# Reshaping a minibinder for a phage head-tail connector protein

How does a small helical protein cover a largely nonpolar surface while satisfying the polar groups set into it? The site on this target, a phage gp6-like head-tail connector protein from Phyllobacteriaceae, mixes aliphatic side chains and aromatic rings with an aspartate, a histidine and loop backbone. Burying the first kind releases water favorably, whereas burying the second carries a cost unless the binder supplies partners.

Target sequence: MWYTPTVSVAPTSEPVSLVEAKRHARVDATYDDDYLTDLISVARNHVEKYCGAALATQTVVVKADAWSDFTNLSVFPVQSIASIAYVDAVGVTQTLDAAVYELRGDAIILKYGQSWPSVQTGSLITVTAVIGATAVEPAVKHAILIRLADLYESRGSEDESGWTAFDALLSNHRYY

Starting minibinder, 75 residues: MSPSERRRRRYRMRLGELSALYYFEEFMASRDPEERRENIREVKETLEKLMRNYPDQPEYREFYEKIKEIEKGLQ

Predicted complex (target, then binder):
């Protein structure tokens, strides 16, 4: 099984800019610029949870019990595999040669003629991957902006766990 | 269906839902009758695709019926 990922390199760019966020929230002043920058990241995370996908390029470390887990990666979307580390049968940490494997969609597969090395019993395999959507659709950007505006008005008190597109639709419906 | 295929299908489903939200918010914000009709038509068409591709999600039909009532009132 795959264990909970850890972000090792946070996103350096967001799918929405501070200018776009200020325009959407109708903010002219600059004294909240740092706060709005933080809220962009929070709003993106809310939409990421909704979609089940990373929406900004970032590097994660994720651990697996076995090579057989590699047929279905637990992170999405995967851009590239930076490295794979394992503990060999004699207890030495090794970096798997990149010539052994390739990324194919949401799986890491063996290249022709290759095999997975022996691993120490009970050890974890560590994958370092670059993840995130490389292009974000206008509807996704808009969802982030809506969520950001809600958070800004409430000073971040909105409950992220209950957010859905249809709850937002109902909330903004004006009941007609 | 593989776990990967299921995840990608769900991702596309959520993108469709966000598109419907986007067009509905554009409809709500517009005062131009032509833009309002166009945006509500886009919501309707997006929901039709969602119902066709994800028939096990009954909430899409509920919103679709509401959208049809809105569209009728714009005639």
């Amino acid at each position: 099984m795959w264990y909970t990922p850890t972000v090792s390199v946070a996103p350096t760019s967001e799918p929405v800019s501070l200018v776009e966020a200020k325009r959407h929230a109708r903010v002219d002043a600059t004294y909240d610029d740092d706060y709005l920058t933080d809220l962009i990241s929070v709003a993106r995370n809310h939409v990421e949870k909704y979609c089940g996908a990373a929406l900004a390029t970032q590097t994660v470390v994720v651990k697996a019990d076995a090579w057989s887990d590699f047929t279905n990666l637990s992170v999405f979307p995967v851009q590239s595999i930076a490295s794979i580390a394992y503990v060999d049968a004699v207890g030495v940490t090794q970096t798997l040669d990149a010539a052994v494997y390739e990324l194919r969609g949401d799986a890491i597969i063996l290249k022709y003629g290759q095999s997975w090395p022996s691993v120490q019993t009970g050890s974890l395999i560590t994958v370092t991957a670059v993840i995130g959507a490389t292009a974000v659709e206008p509807a996704v950007k808009h969802a982030i902006l809506i969520r950001l505006a809600d958070l800004y008005e409430s000073r971040g008190s909105e409950d992220e766990s209950g957010w859905t597109a249809f709850d937002a639709l109902l909330s903004n419906h004006r009941y007609y | 269906m593989s776990p990967s295929e299921r995840r990608r299908r769900r991702y596309r489903m959520r993108l469709g839902e966000l598109s419907a939200l986007y067009y509905f918010e554009e409809f709500m914000a517009s005062r131009d009758p032509e833009e309002r009709r166009e945006n509500i038509r886009e919501v309707k068409e997006t929901l039709e695709k969602l119902m066709r591709n994800y028939p096990d999600q009954p909430e899409y039909r509920e919103f679709y019926e509401k959208i049809k009532e809105i569209e009728k009132g714009l005639q």

All structures and binding effects described here are computed, not measured.

The starting binder lays helix 1 across the site, from Pro3 beside a target loop to Glu25 beside target His142, and helix 3 adds Phe63. Each variant is made from, and compared with, the best design so far, called the template.

## P3H+L21Y+M28Y

With P3H+L21Y+M28Y, predicted affinity is lower. Binder His3 rests on target Asn72 as the proline does. Tyr21 keeps the leucine's contact with target Leu169 and adds Ile146, while Tyr28 reaches target Tyr176 from a position that had no stable partner. These added contacts do not explain the decline, and the starting design remains the template.

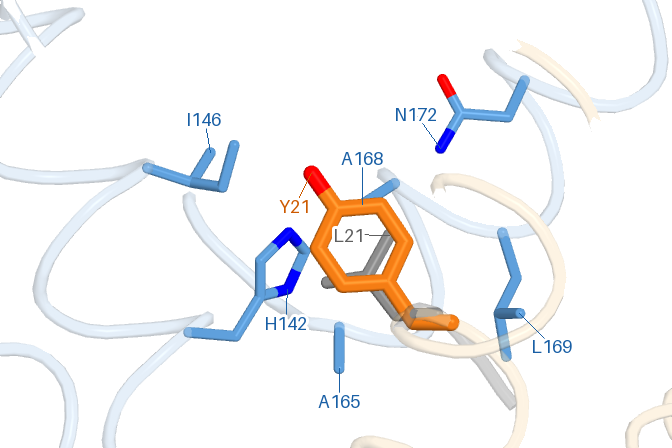
L21Y near target Ile146 and Leu169, with the old side chain gray, the new one orange and target residues blue. Throughout, dashed lines are the polar contacts of just the one model drawn; some don't hold up in repeat predictions, and the text doesn't count them.

## R14L+Y60H

Combining R14L with Y60H makes predicted affinity much lower. Binder Arg14 lies against target Tyr50 and Cys51 and hydrogen-bonds to the Tyr50 backbone. Leucine preserves the packing, but its side chain cannot donate that bond. Binder position 60, on helix 3, has no lasting contact before or after, so the missing bond is the likelier cause.

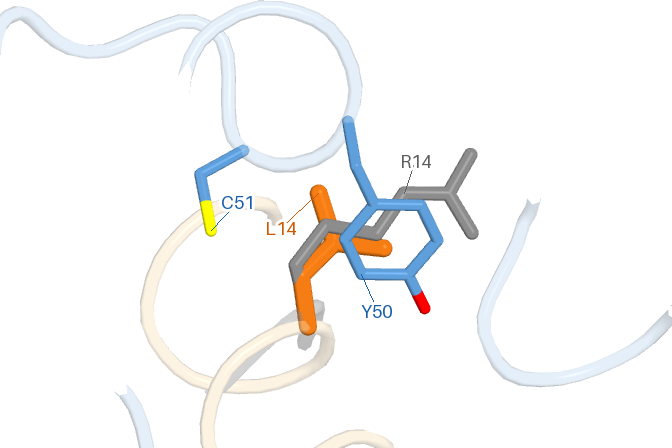
R14L beside target Tyr50 and Cys51.

## E17Q+L18F+F24L

The E17Q+L18F+F24L variant has lower predicted affinity. Binder Gln17 retains the hydrogen bond to target Tyr50, and Phe18 adds target Val47 and Cys51 to the leucine's contacts. However, Leu24 only grazes target Leu169 and Tyr176, where the phenylalanine packs, and binder Arg7 loses its salt bridge to target Asp106. These losses may outweigh the gains, which include new hydrogen bonds from binder Arg14 and Glu25.

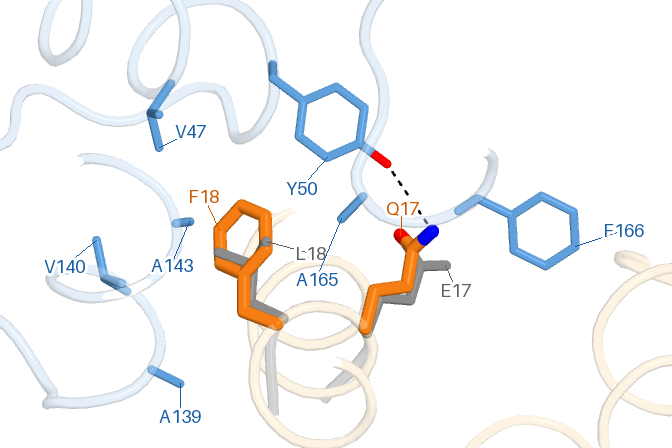
L18F and E17Q with target Val47, Tyr50, Val140 and Phe166.

## L18W+F63S

For L18W+F63S, predicted affinity is far lower. In the template, Leu18 nestles among target Tyr50, Ala139, Val140 and Ala143, and binder Phe63 covers target Leu169 and Leu170. The variant cannot be placed reliably on the target, so its contacts are unknown. Tryptophan may overfill the first patch while serine leaves the second uncovered.

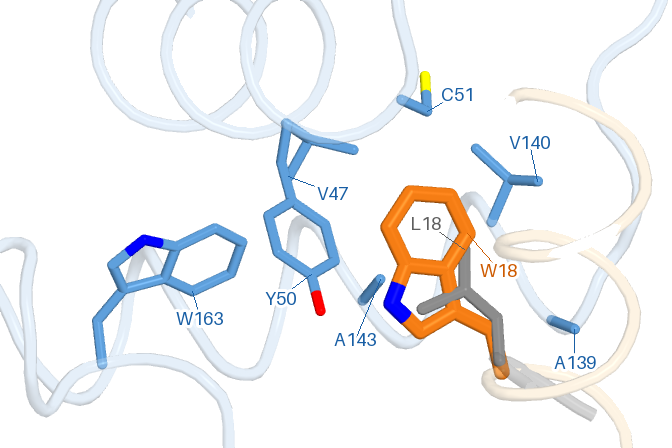
L18W amid target Tyr50, Ala139, Val140 and Ala143.

## E17D+L18A+Y60M

E17D+L18A+Y60M leaves predicted affinity sharply lower. No dependable binding geometry emerges. Alanine at binder position 18 would remove most of the leucine's nonpolar surface, and Asp17, a carbon shorter than glutamate, might fall short of target Tyr50. Met60 replaces a binder residue with no regular target contact, making it a less obvious suspect.

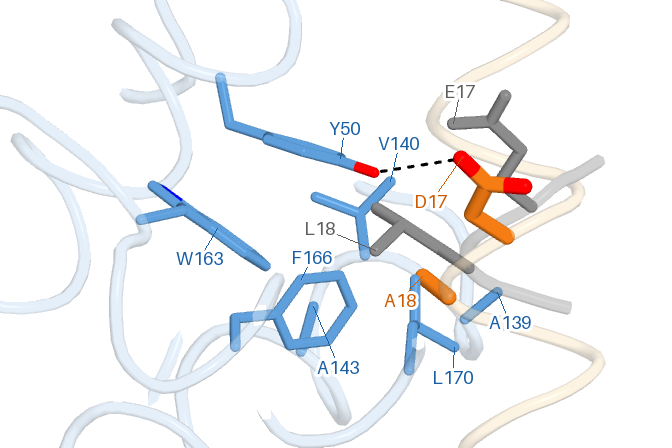
L18A and E17D near target Tyr50, Ala143 and Phe166.

## S19A+T46I

After S19A+T46I, predicted affinity is essentially unchanged. Binder residue 19 just brushes target Ala139 as either serine or alanine, and residue 46, on helix 2, has no persistent target contact in either form. The neutral result fits their peripheral positions, and neither change is kept.

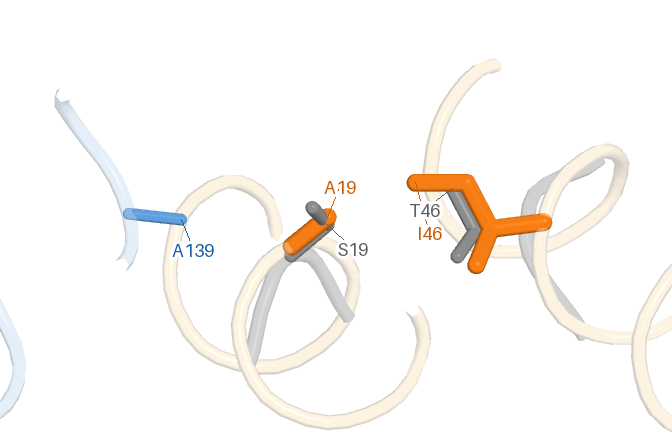
S19A and T46I, shown with target Ala139.

## R8E+M28W+F63W

Introducing R8E+M28W+F63W gives lower predicted affinity. Binder Trp28 gains packing against target His173 and Tyr176, and Trp63 adds target Phe166 to Leu169 and Leu170. Meanwhile, Glu8 gives up the arginine's salt bridge to target Asp106 and most of its contact with Phe76. Placing one carboxylate near another plausibly costs more than the larger rings recover.

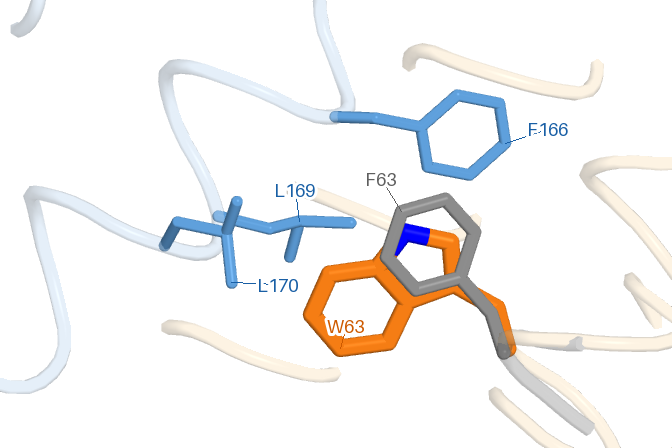
F63W against target Phe166, Leu169 and Leu170.

## R14I+E59K

When R14I joins E59K, predicted affinity is much lower. Binder Ile14 still contacts target Tyr50 and Cys51 but lacks the arginine's bond to the backbone. New contacts from binder Lys59 to target Ser171 and from binder Ser4 to target Asn72 do not compensate. The parallel with R14L suggests that position 14 needs its hydrogen-bond donor, although neither change is tested alone.

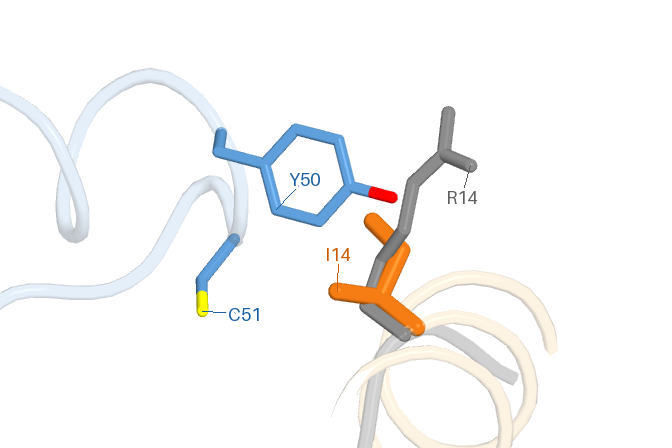
R14I next to target Tyr50 and Cys51.

## L15Q+L18F+L21I

L15Q+L18F+L21I holds predicted affinity about level, and the template stays. Binder Gln15, like the leucine, only skims target Glu137 and Val140. Phe18 additionally reaches target Val47 and Ala165, and Ile21 adds target Ala165 and Phe166. Binder Arg10 also gains hydrogen bonds to the target backbone. Phenylalanine thus seems tolerable at position 18, hinting that the decline with E17Q+L18F+F24L depends on its companions.

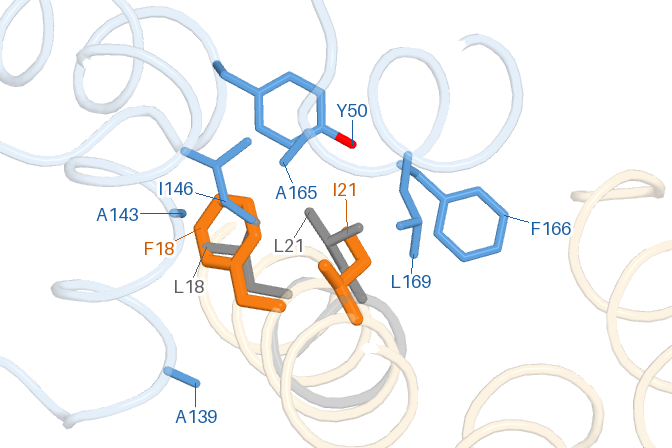
L18F and L21I along target Tyr50, Ala165, Phe166 and Leu169.

## A20V+M28R

With A20V+M28R, predicted affinity is higher, and this variant becomes the template. Neither original residue has a stable target contact. Now binder Val20 lightly touches target Leu169, and Arg28 grazes target Asn172 and His173.

Such faint contacts explain little, but the new template also shows Leu18 reaching target Trp163, Leu21 packing more broadly, and binder Glu59, Tyr60 and Phe63 gathered on target Phe166. The changes may therefore act indirectly, by altering how the helices settle.

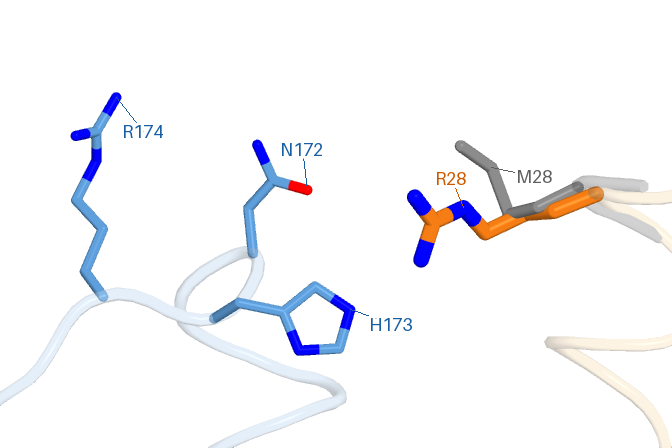
M28R near target Asn172, His173 and Arg174.

## E17L+S19L+F63I

Adding E17L+S19L+F63I drives predicted affinity far lower. Binder Leu17 cannot make the glutamate's hydrogen bond to target Tyr50. Leu19 presses on target Ala139, and Ile63 trades target Phe166 for Leu170. The binder shifts: its Arg14 loses the bond to the target backbone, and its Leu21 leaves target Ala165 and Leu169. The extra nonpolar surface apparently comes at the expense of alignment.

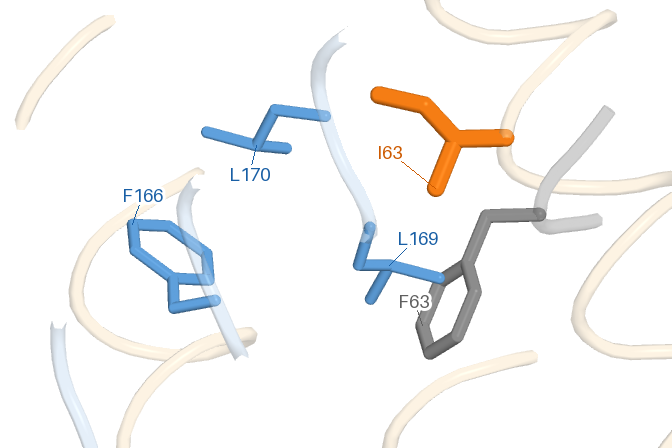
F63I with target Phe166, Leu169 and Leu170.

## L18E+Y60H+F63L

For L18E+Y60H+F63L, predicted affinity is much lower. The complex has no trustworthy arrangement to inspect. Binder Glu18 would put a charge into the leucine's nonpolar pocket, where shedding water is costly. The other changes replace two rings that contact target Phe166, and they may contribute too.

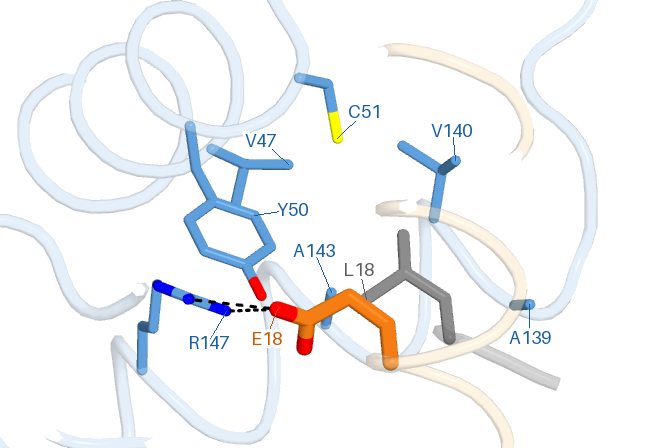
L18E among target Tyr50, Val140, Ala143 and Arg147.

## L21F+Y60L

The pair L21F+Y60L yields lower predicted affinity. Binder Phe21 keeps target Ile146 and Leu169 and gains His142, but lets go of Ala165 and Ala168. Leu60 still meets target Phe166. Elsewhere, packing is lost between binder Leu18 and target Trp163, and between binder Ser4 and target Asp106. Together with L21Y, this suggests that an aromatic ring fits position 21 less well than an aliphatic chain.

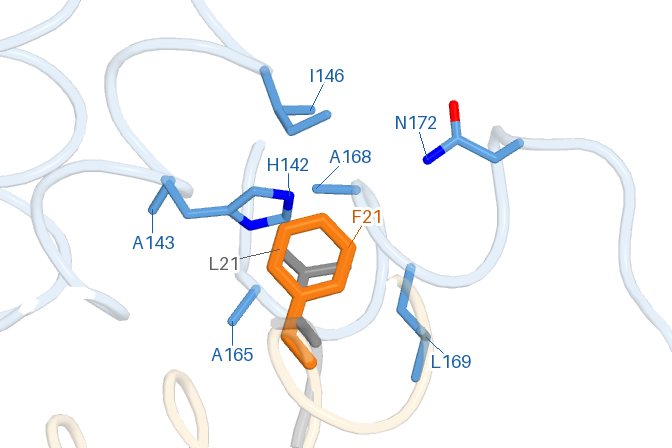
L21F near target His142, Ile146, Ala168 and Leu169.

## Y11M+E59A

Y11M+E59A brings predicted affinity sharply lower. Binder Tyr11 spans target Cys51, Ala53 and Phe76, whereas methionine holds only Phe76. Nearby, binder Arg7 loses its Phe76 packing and Arg14 its bond to the target backbone, so the broad ring may help position its neighbors. Binder Ala59 also surrenders most of the glutamate's contact with target Phe166.

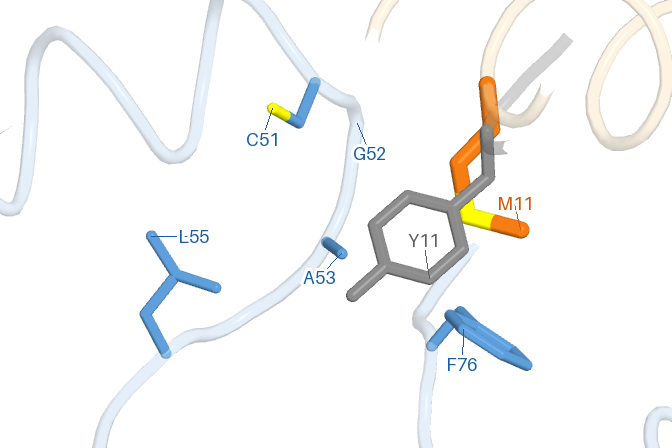
Y11M beside target Cys51, Ala53 and Phe76.

## S19Y+V20L+Y22N

In the S19Y+V20L+Y22N variant, predicted affinity is lower. Binder Tyr19 hydrogen-bonds to target Glu137, and Leu20 sits more firmly on target Leu169. Asn22 bonds to target His142 but lacks the tyrosine's contact with Ala139. Binder Arg14 again loses its backbone partner, and Leu18 parts from target Trp163. The new hydrogen bonds, which must compete with water, may not repay these losses.

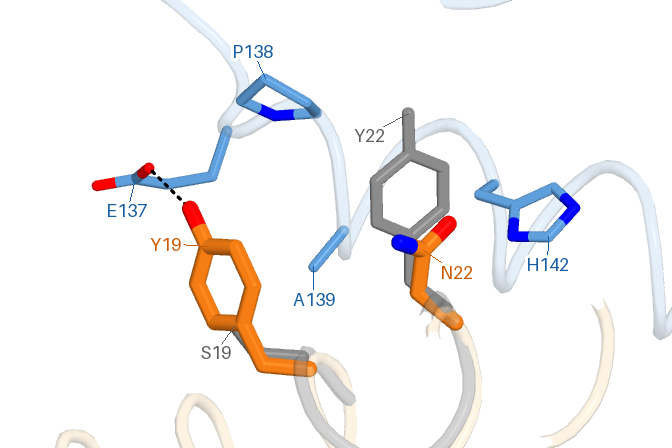
Y22N and S19Y with target Glu137, Ala139 and His142.

## R7Q+E59R

With R7Q+E59R, predicted affinity comes out lower. Binder Arg7 hydrogen-bonds to the backbone of target Leu73, pairs with Asp106 and lies on Phe76. The shorter, neutral glutamine keeps only the packing. Binder Arg59 forms a salt bridge to target Asp167 and reaches Leu170, but this seemingly cannot replace the hold on the loop.

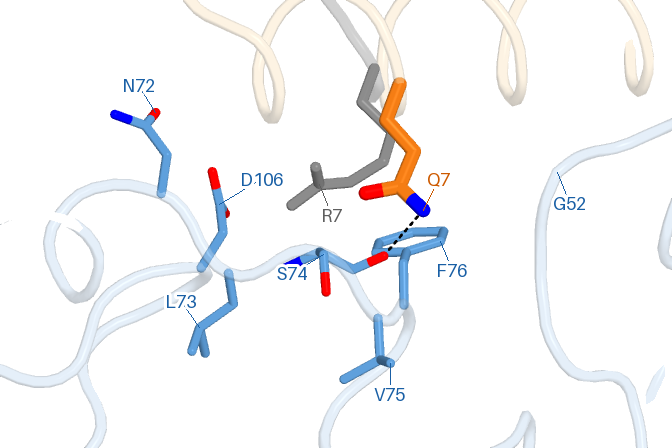
R7Q near target Leu73, Phe76 and Asp106.

## R10I+A29E+Y60H

R10I+A29E+Y60H gives higher predicted affinity, and all three changes enter the template. Binder positions 10 and 29 have no sustained target contact before or after, and His60 rests on target Phe166 as the tyrosine does. The contacts leave the gain unexplained, though a less positive helix 1 is one possibility. Y60H is tolerated here, which points toward its companions in the earlier variants that carry it.

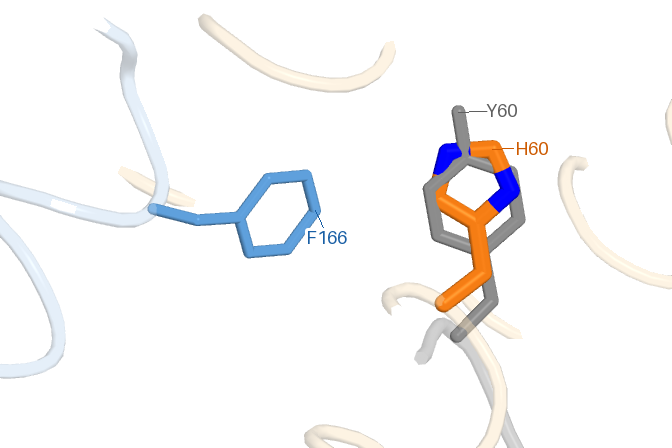
Y60H beside target Phe166.

## E25D+E26K

After E25D+E26K, predicted affinity is higher, and both changes are kept. In the template, Glu25 contacts target His142 and Ile146 and hydrogen-bonds to Asn172. The shorter Asp25 bonds to His142 instead. Binder Tyr22 gains target Pro138, while binder Leu21 loses Ile146. Aspartate may suit the distance to the histidine, but binder Lys26, though without a steady target partner, reverses a charge and could share the credit.

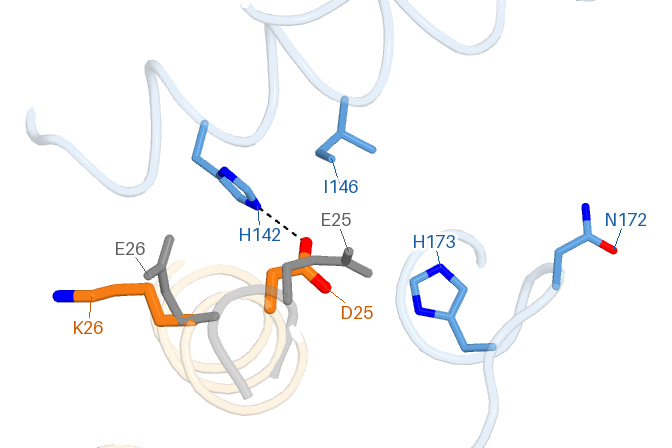
E25D and E26K with target His142, Ile146 and Asn172.

## The resulting design

The best design overall carries R10I+A20V+E25D+E26K+M28R+A29E+Y60H. Its predicted affinity is far higher than that of the starting binder, and its interface is modelled with confidence.

Final sequence: MSPSERRRRIYRMRLGELSVLYYFDKFRESRDPEERRENIREVKETLEKLMRNYPDQPEHREFYEKIKEIEKGLQ

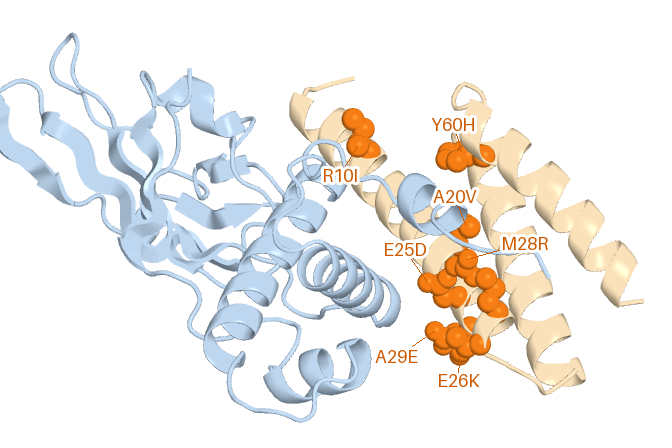
The final complex, with the target pale blue, the binder pale orange and side chains that differ from the start as orange spheres.

## What this target wants from a binder

Because every variant combines changes, preferences at single positions are inferences. Early in binder helix 1, the predictions favor arginines at 7 and 8 to pair with target Asp106, tyrosine at 11 to span target Cys51, Ala53 and Phe76, and arginine at 14 to bond with the backbone of target Tyr50.

Farther along, they favor a hydrogen-bonding side chain of glutamate's length at binder position 17, leucine or possibly phenylalanine at 18, an aliphatic residue at 21, and rings at 22 and 24. Aspartate at 25, accompanied by Lys26, suits target His142. On binder helix 3, Glu59, His60 and Phe63 cover target Phe166.

The predictions disfavor aliphatic residues at 14 or 17, removing the positive charges at 7 or 8, aromatics at 21, and a tiny, charged or very bulky residue at 18. Added contact alone is a poor guide: the computed gains come from changes around the edges that leave the central side chains in place.